Student: A methionine sits in a loop of my target, the head-to-tail stopper from Laroyevirus. How should an antibody Fv meet it and its surroundings?
The target is: MIRVDFDVISSMVGPDIPPQRLPHAPRVGDEIELAASGDVFTVKTVTWMLPETIHDEAWVMVRLI
The starting design is: VH: QVQLQESGPGLVKPSETLSLTCTVSGGSLDKGNSKSTWIRQSPGKGLEWIGHIFRNGLTDYNPSLKSRLTISIDTSKTQFSLKLSSVTAADTAIYYCVRKDEETEVYIWGQGTMVTVSS VL: DIQMTQSPSSLSASVGDRVTITCQASQDIDNHLNWYQQKPGKAPKLLIYDASKLLTGVPSRFSGSGSGTDFTFTISSLQPEDIATYFCQHLDDKGWAFGGGTKVEIK

In silico complex, binder last:
Amino acid sequence: MIRVDFDVISSMVGPDIPPQRLPHAPRVGDEIELAASGDVFTVKTVTWMLPETIHDEAWVMVRLI
Amino acid sequence: QVQLQESGPGLVKPSETLSLTCTVSGGSLDKGNSKSTWIRQSPGKGLEWIGHIFRNGLTDYNPSLKSRLTISIDTSKTQFSLKLSSVTAADTAIYYCVRKDEETEVYIWGQGTMVTVSS
Amino acid sequence: DIQMTQSPSSLSASVGDRVTITCQASQDIDNHLNWYQQKPGKAPKLLIYDASKLLTGVPSRFSGSGSGTDFTFTISSLQPEDIATYFCQHLDDKGWAFGGGTKVEIK
């Protein structure tokens, strides 16, 4: 499972999408639908954050538009 | 109540480095996905986005400033900072730090700090 | 980069008048256009987001409309406390973009 943080790029008001643990990172061009609101976003970028040591987990920042 | 306060020298000499710190009180920088952001306002250019930093250290910078710009975050001190090198009179502005508050779910602005580049 | 062209740059109106400000984006930005109020010596304050949604606590005399490239901000009946500069703003993957502002004064 991979920790994924989300940035809804244009969002000025409202909650952030909580970090998720997913089987794999989303890919650029994937569509993400939020169950509560029905909003659909497109994955713009996927940025891997590598830790300094192998004992720490990598994370992913996913930017949505 | 989350509050943001800019601090740093109000006067900077041309060619030197402008350095500002935003202190966040009543909240945390280690939660949420909000971008810790710098925006400035000058009579000549109006409101201008400088850049932002996420809690994981990832940054996005205004391309016009990128070569002179560093934004940093220290989640343990609940602070994020701005360094702009090689300043000129064009960098004279009111500098704001801005961040979306997790509880109210809207962006909170600092009061702004005036930085004058004296030529 | 997306440019926001705002007009007029200033206006003067009487209390009770309808005030209209326009903002034009250089590219289609869907409904991702926001409106701010800034009073002298203060930071900008968000009034309207996603073109037409009023932030909680903002008086109903403020409204916004539009999509794509052309957007309108309206004060239905100008009040003395509405003296301020108003800005449109867009946020995307290239950061924040602001209009040049409209200074609103009372005659």

Tutor: That is M12, flanked by the starting design's VH Y107, VL L91 and VL W96. Numbering is sequential along each chain, and residues without VH or VL belong to the target. All structures and outcomes here are computed, not measured.

Student: What does the first round, VH N33S with VH R55Y, do?

Tutor: The prediction is essentially unchanged, so the start remains the working design. The serine keeps a hydrogen bond to the I17 backbone but loses F6 and D16. The tyrosine replaces a positive charge near R3 with hydrogen bonds to R3 and D5. Gains and losses may cancel.

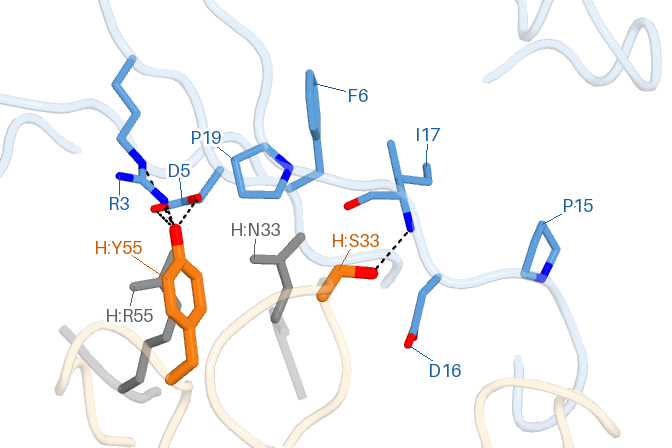
VH N33S and VH R55Y near R3, D5, F6 and I17, with old side chains gray, new ones orange and target residues blue. Here and below, any dashes link polar atoms that lie close in one sampled model; a bond that most other predictions lack is treated as absent in the text.

Student: And VH S34G with VH K100D?

Tutor: That pair comes out far behind in the prediction. Glycine loses the serine's hydrogen bonds to D16, while aspartate loses the lysine's hold on S11, V13 and G14. Either loss could be responsible.

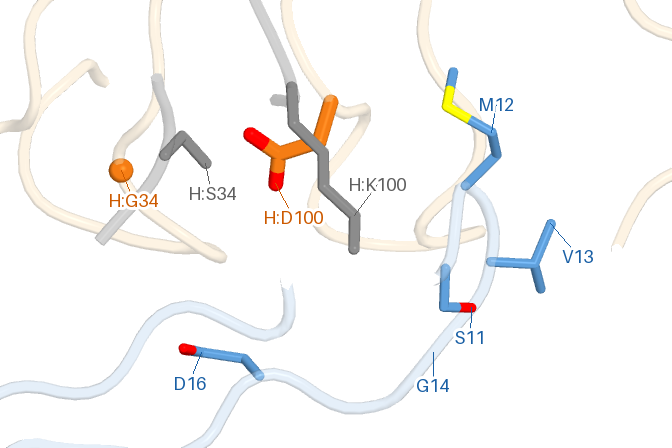
VH S34G and VH K100D beside S11, V13, G14 and D16.

Student: What about VH N33D alone?

Tutor: It is predicted to weaken binding. The asparagine's hydrogen bonds to the F6 and I17 backbones disappear, probably because aspartate's side chain cannot donate any. It also brings negative charge close to D5.

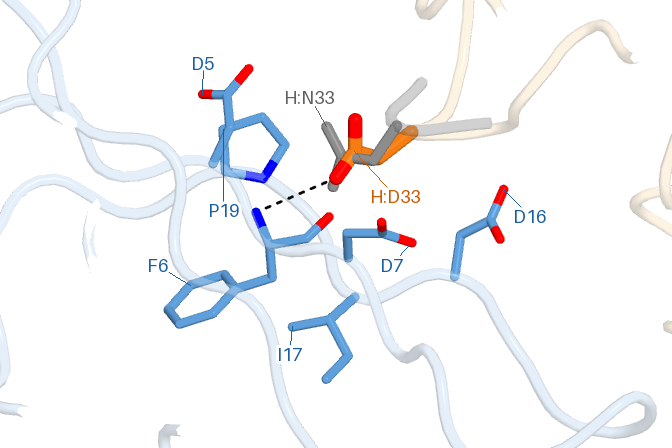
VH N33D near D5, F6, D16 and I17.

Student: How do VH N56S and VL N34F fare?

Tutor: The calculation favors them, and both enter the working design. The serine rests against W59, as the asparagine did. The phenylalanine presses against M12, which its predecessor only grazed, and VH K100 gains a salt bridge to D16. An aromatic ring suits methionine's flexible, nonpolar side chain, though neither swap can take sole credit.

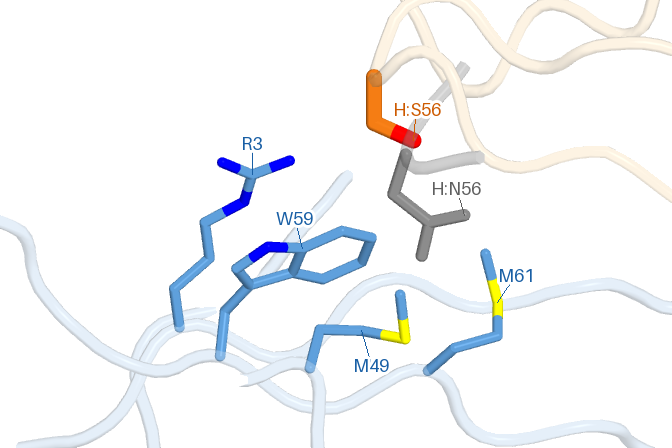
VH N56S near W59, M49 and M61.

Student: Does VL L91I change anything?

Tutor: It is predicted to be harmless, with no gain, so leucine stays. Isoleucine drops the contact with I9 but still touches S10 and M12 and keeps the backbone hydrogen bond to S10.

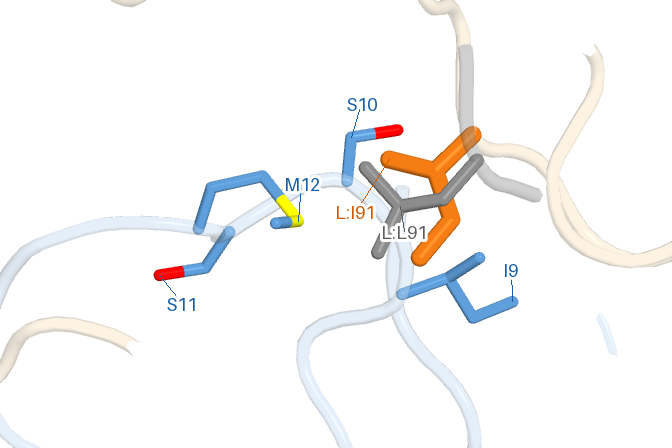
VL L91I alongside I9, S10 and M12.

Student: What happens with VH D60E?

Tutor: This swap is predicted to improve binding and joins the working design. Both acids form a salt bridge with R63 and lie near the like-charged D7. Glutamate's extra reach might ease the pairing, but the contacts don't explain the gain.

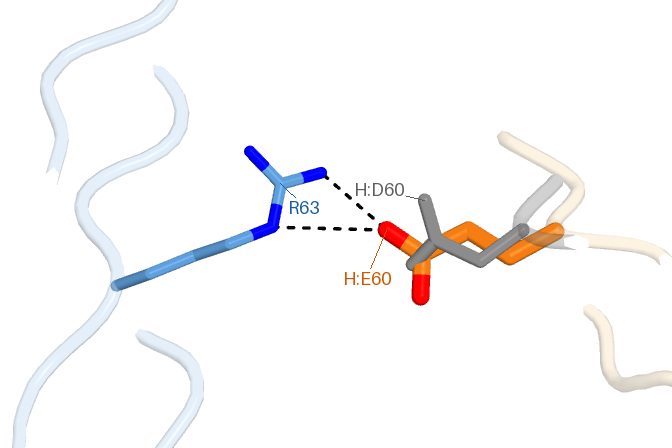
VH D60E opposite R63.

Student: And VH K100T?

Tutor: The calculation strongly disfavors it. Lysine donates a hydrogen bond to the G14 backbone and pairs with D16, whereas threonine makes no lasting contact. This single swap suggests that the loop needs lysine's reach, its charge or both.

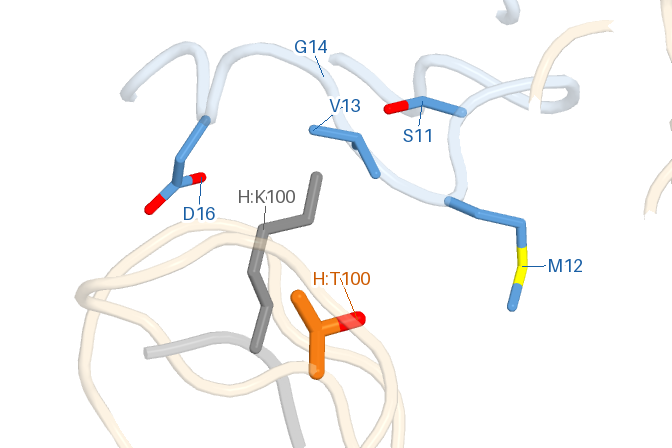
VH K100T near S11, G14 and D16.

Student: How about VH S56A with VL F34Y?

Tutor: Together they are predicted to impair binding severely. Alanine still lies against W59, and tyrosine keeps M12 while adding a hydrogen bond to the S10 backbone. These contacts don't account for the drop. The added hydroxyl may crowd the space around M12, or the lost serine may matter.

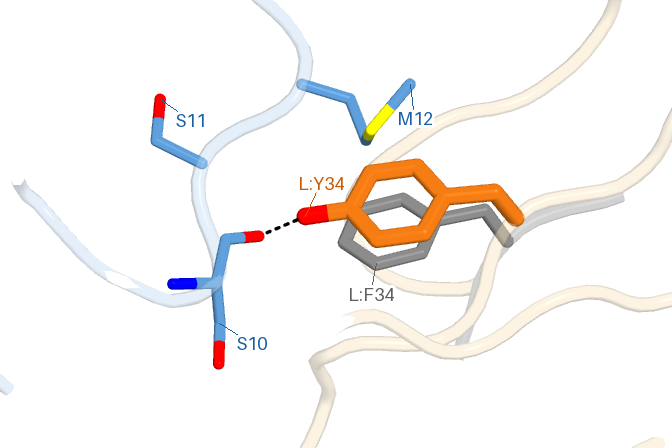
VL F34Y beside S10, S11 and M12.

Student: What do VL Y49L and VL L91F do?

Tutor: They fall far behind in the prediction. Leucine loses the tyrosine's contact with V13, and phenylalanine touches S11 and M12 but gives up the backbone hydrogen bond to S10. The Fv shifts on the target, and VH K100 lets go of G14 and D16. Added bulk or lost support at V13 could cause that movement.

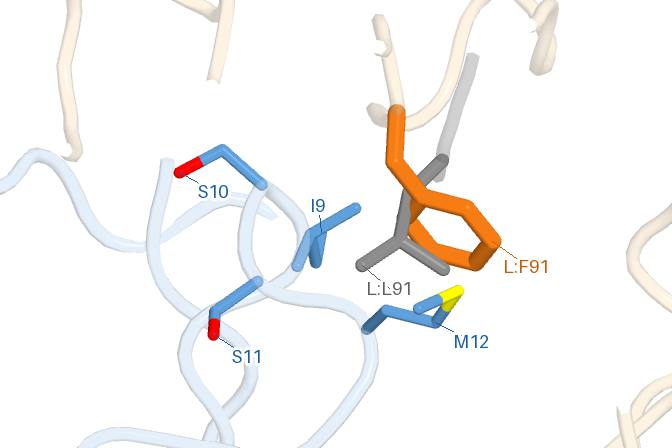
VL L91F against the stretch from I9 to M12.

Student: And VH K35R with VH E102Y?

Tutor: These are predicted to strengthen binding, and the working design takes both. Arginine preserves the salt bridge to D7, despite lying near the positive R63. Tyrosine lies against D16 and P18, where glutamate had no stable contact, and VH K100 now hydrogen-bonds to S11. Placing a ring against proline and removing an acid near D16 are plausible benefits, but the swaps aren't separated.

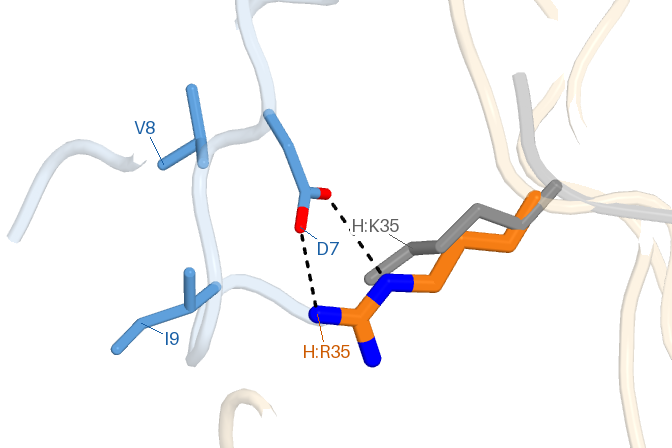
VH K35R near D7, V8 and I9.

Student: What comes of VH F54K with VL D93G?

Tutor: The pair is predicted to be very harmful. Lysine keeps the phenylalanine's contact with M61 but not with D7. Glycine gives up the salt bridge to K44 and only brushes I9. Losing the ring, the charge pair or both may explain it.

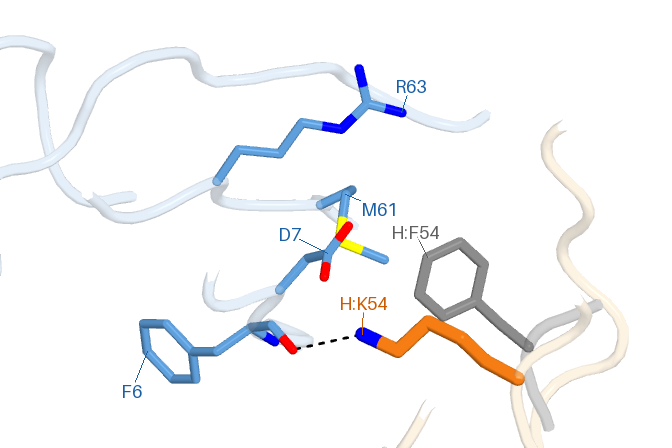
VH F54K near D7, M61 and R63.

Student: And VH E60T with VL L91V?

Tutor: The prediction is about level, so the working design stands. Threonine abandons the R63 salt bridge, while valine retains leucine's contacts with S10 and M12. That bridge may be dispensable, unless valine compensates for it.

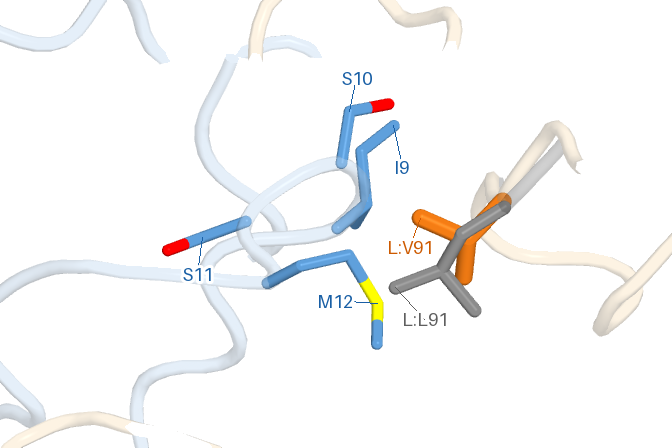
VL L91V next to S10 and M12.

Student: What about VH G32D with VH N33D?

Tutor: Predicted binding is much weaker. VH D32 puts an acid near D16, where glycine only skimmed the loop, and VH D33 puts another near D5. The latter still hydrogen-bonds to the F6 backbone but loses D16, and VH Y102 leaves D16 and P18. Charge repulsion is a likely contributor, consistent with VH N33D alone.

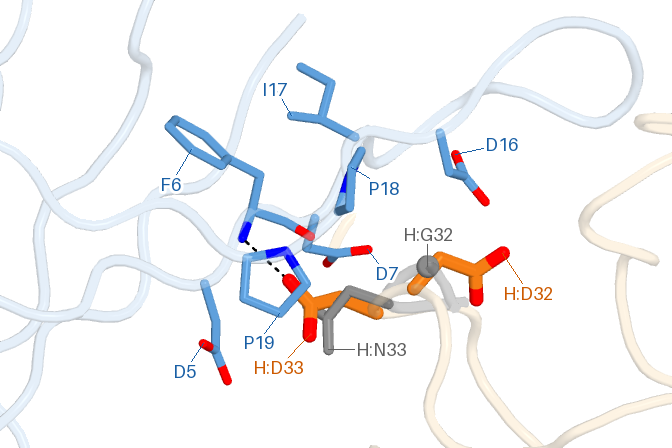
VH G32D and VH N33D near D5, F6, D16 and P18.

Student: How does VL F34L do?

Tutor: It comes out behind in the prediction. Leucine still touches M12, though VL L91 loses its packing against S10. The flat ring probably fills this space better than a smaller, branched side chain.

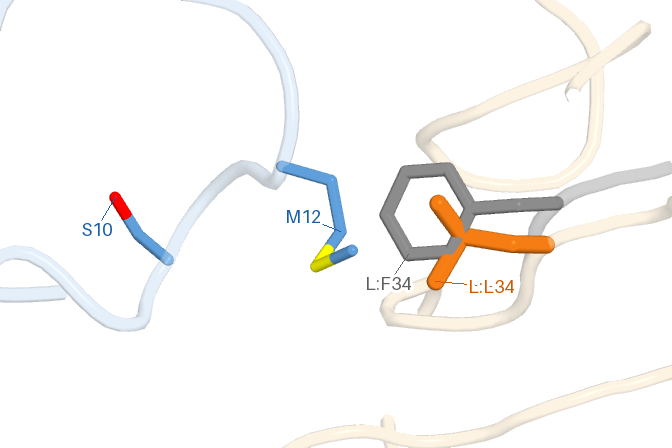
VL F34L beside M12 and S10.

Student: And VH R35K with VH K100R?

Tutor: They are heavily disfavored by the calculation. VH K35 keeps the D7 salt bridge, and VH R100 keeps the hydrogen bonds to S11 and G14 but leans on S11 instead of M12. VH Y102 also loses P18. Arginine's broader tip may fit the loop poorly, though the reversal at VH 35 could contribute.

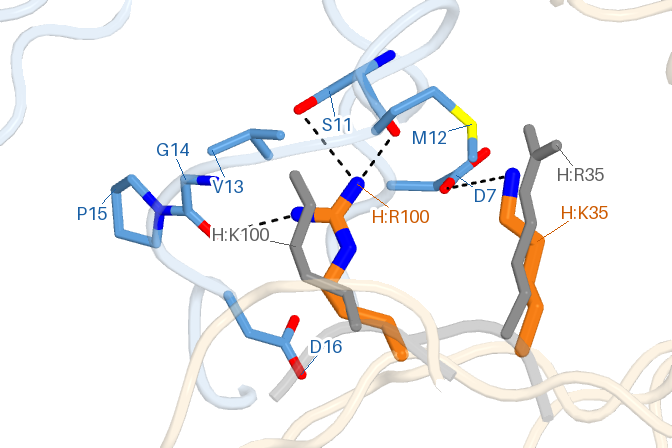
VH R35K and VH K100R near D7, S11, M12 and G14.

Student: Which design is best overall?

Tutor: The working design with VH K35R, VH N56S, VH D60E, VH E102Y and VL N34F. It comes out far ahead of the start in the prediction, with a confidently modelled interface.
Its sequence is: VH: QVQLQESGPGLVKPSETLSLTCTVSGGSLDKGNSRSTWIRQSPGKGLEWIGHIFRSGLTEYNPSLKSRLTISIDTSKTQFSLKLSSVTAADTAIYYCVRKDYETEVYIWGQGTMVTVSS VL: DIQMTQSPSSLSASVGDRVTITCQASQDIDNHLFWYQQKPGKAPKLLIYDASKLLTGVPSRFSGSGSGTDFTFTISSLQPEDIATYFCQHLDDKGWAFGGGTKVEIK

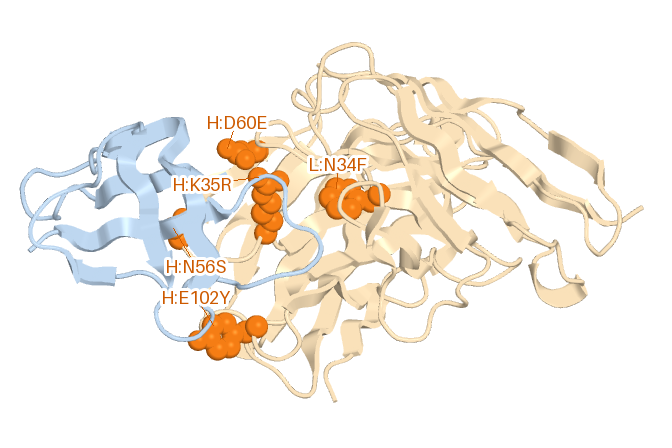
The whole final complex, with the target pale blue, the binder pale orange and side chains that differ from the start as orange spheres.

Student: So what does this target want from a binder?

Tutor: The predictions favor a close fit around the loop from I9 to P19. M12 is best served by phenylalanine at VL 34, alongside VH Y107, VL W96 and an aliphatic residue at VL 91, whether leucine, isoleucine or valine. They also favor lysine at VH 100, bonding to S11 and G14, and a neutral hydrogen-bond donor at VH 33.

With less certainty, since these changed in pairs, they favor VH Y102 against P18, VL Y49 against V13, VH F54 against M61, VH S56 against W59 and VH S34 beside D16. Complementary charges complete the modelled interface: VH R35 with D7, VL D93 with K44 and, perhaps optionally, VH E60 with R63.

The predictions argue against acids near D5 and D16 and against shortening VH K100. Even conservative swaps around M12 deserve caution, because the designs with tyrosine or leucine at VL 34, phenylalanine at VL 91 or arginine at VH 100 all fall behind in the calculation.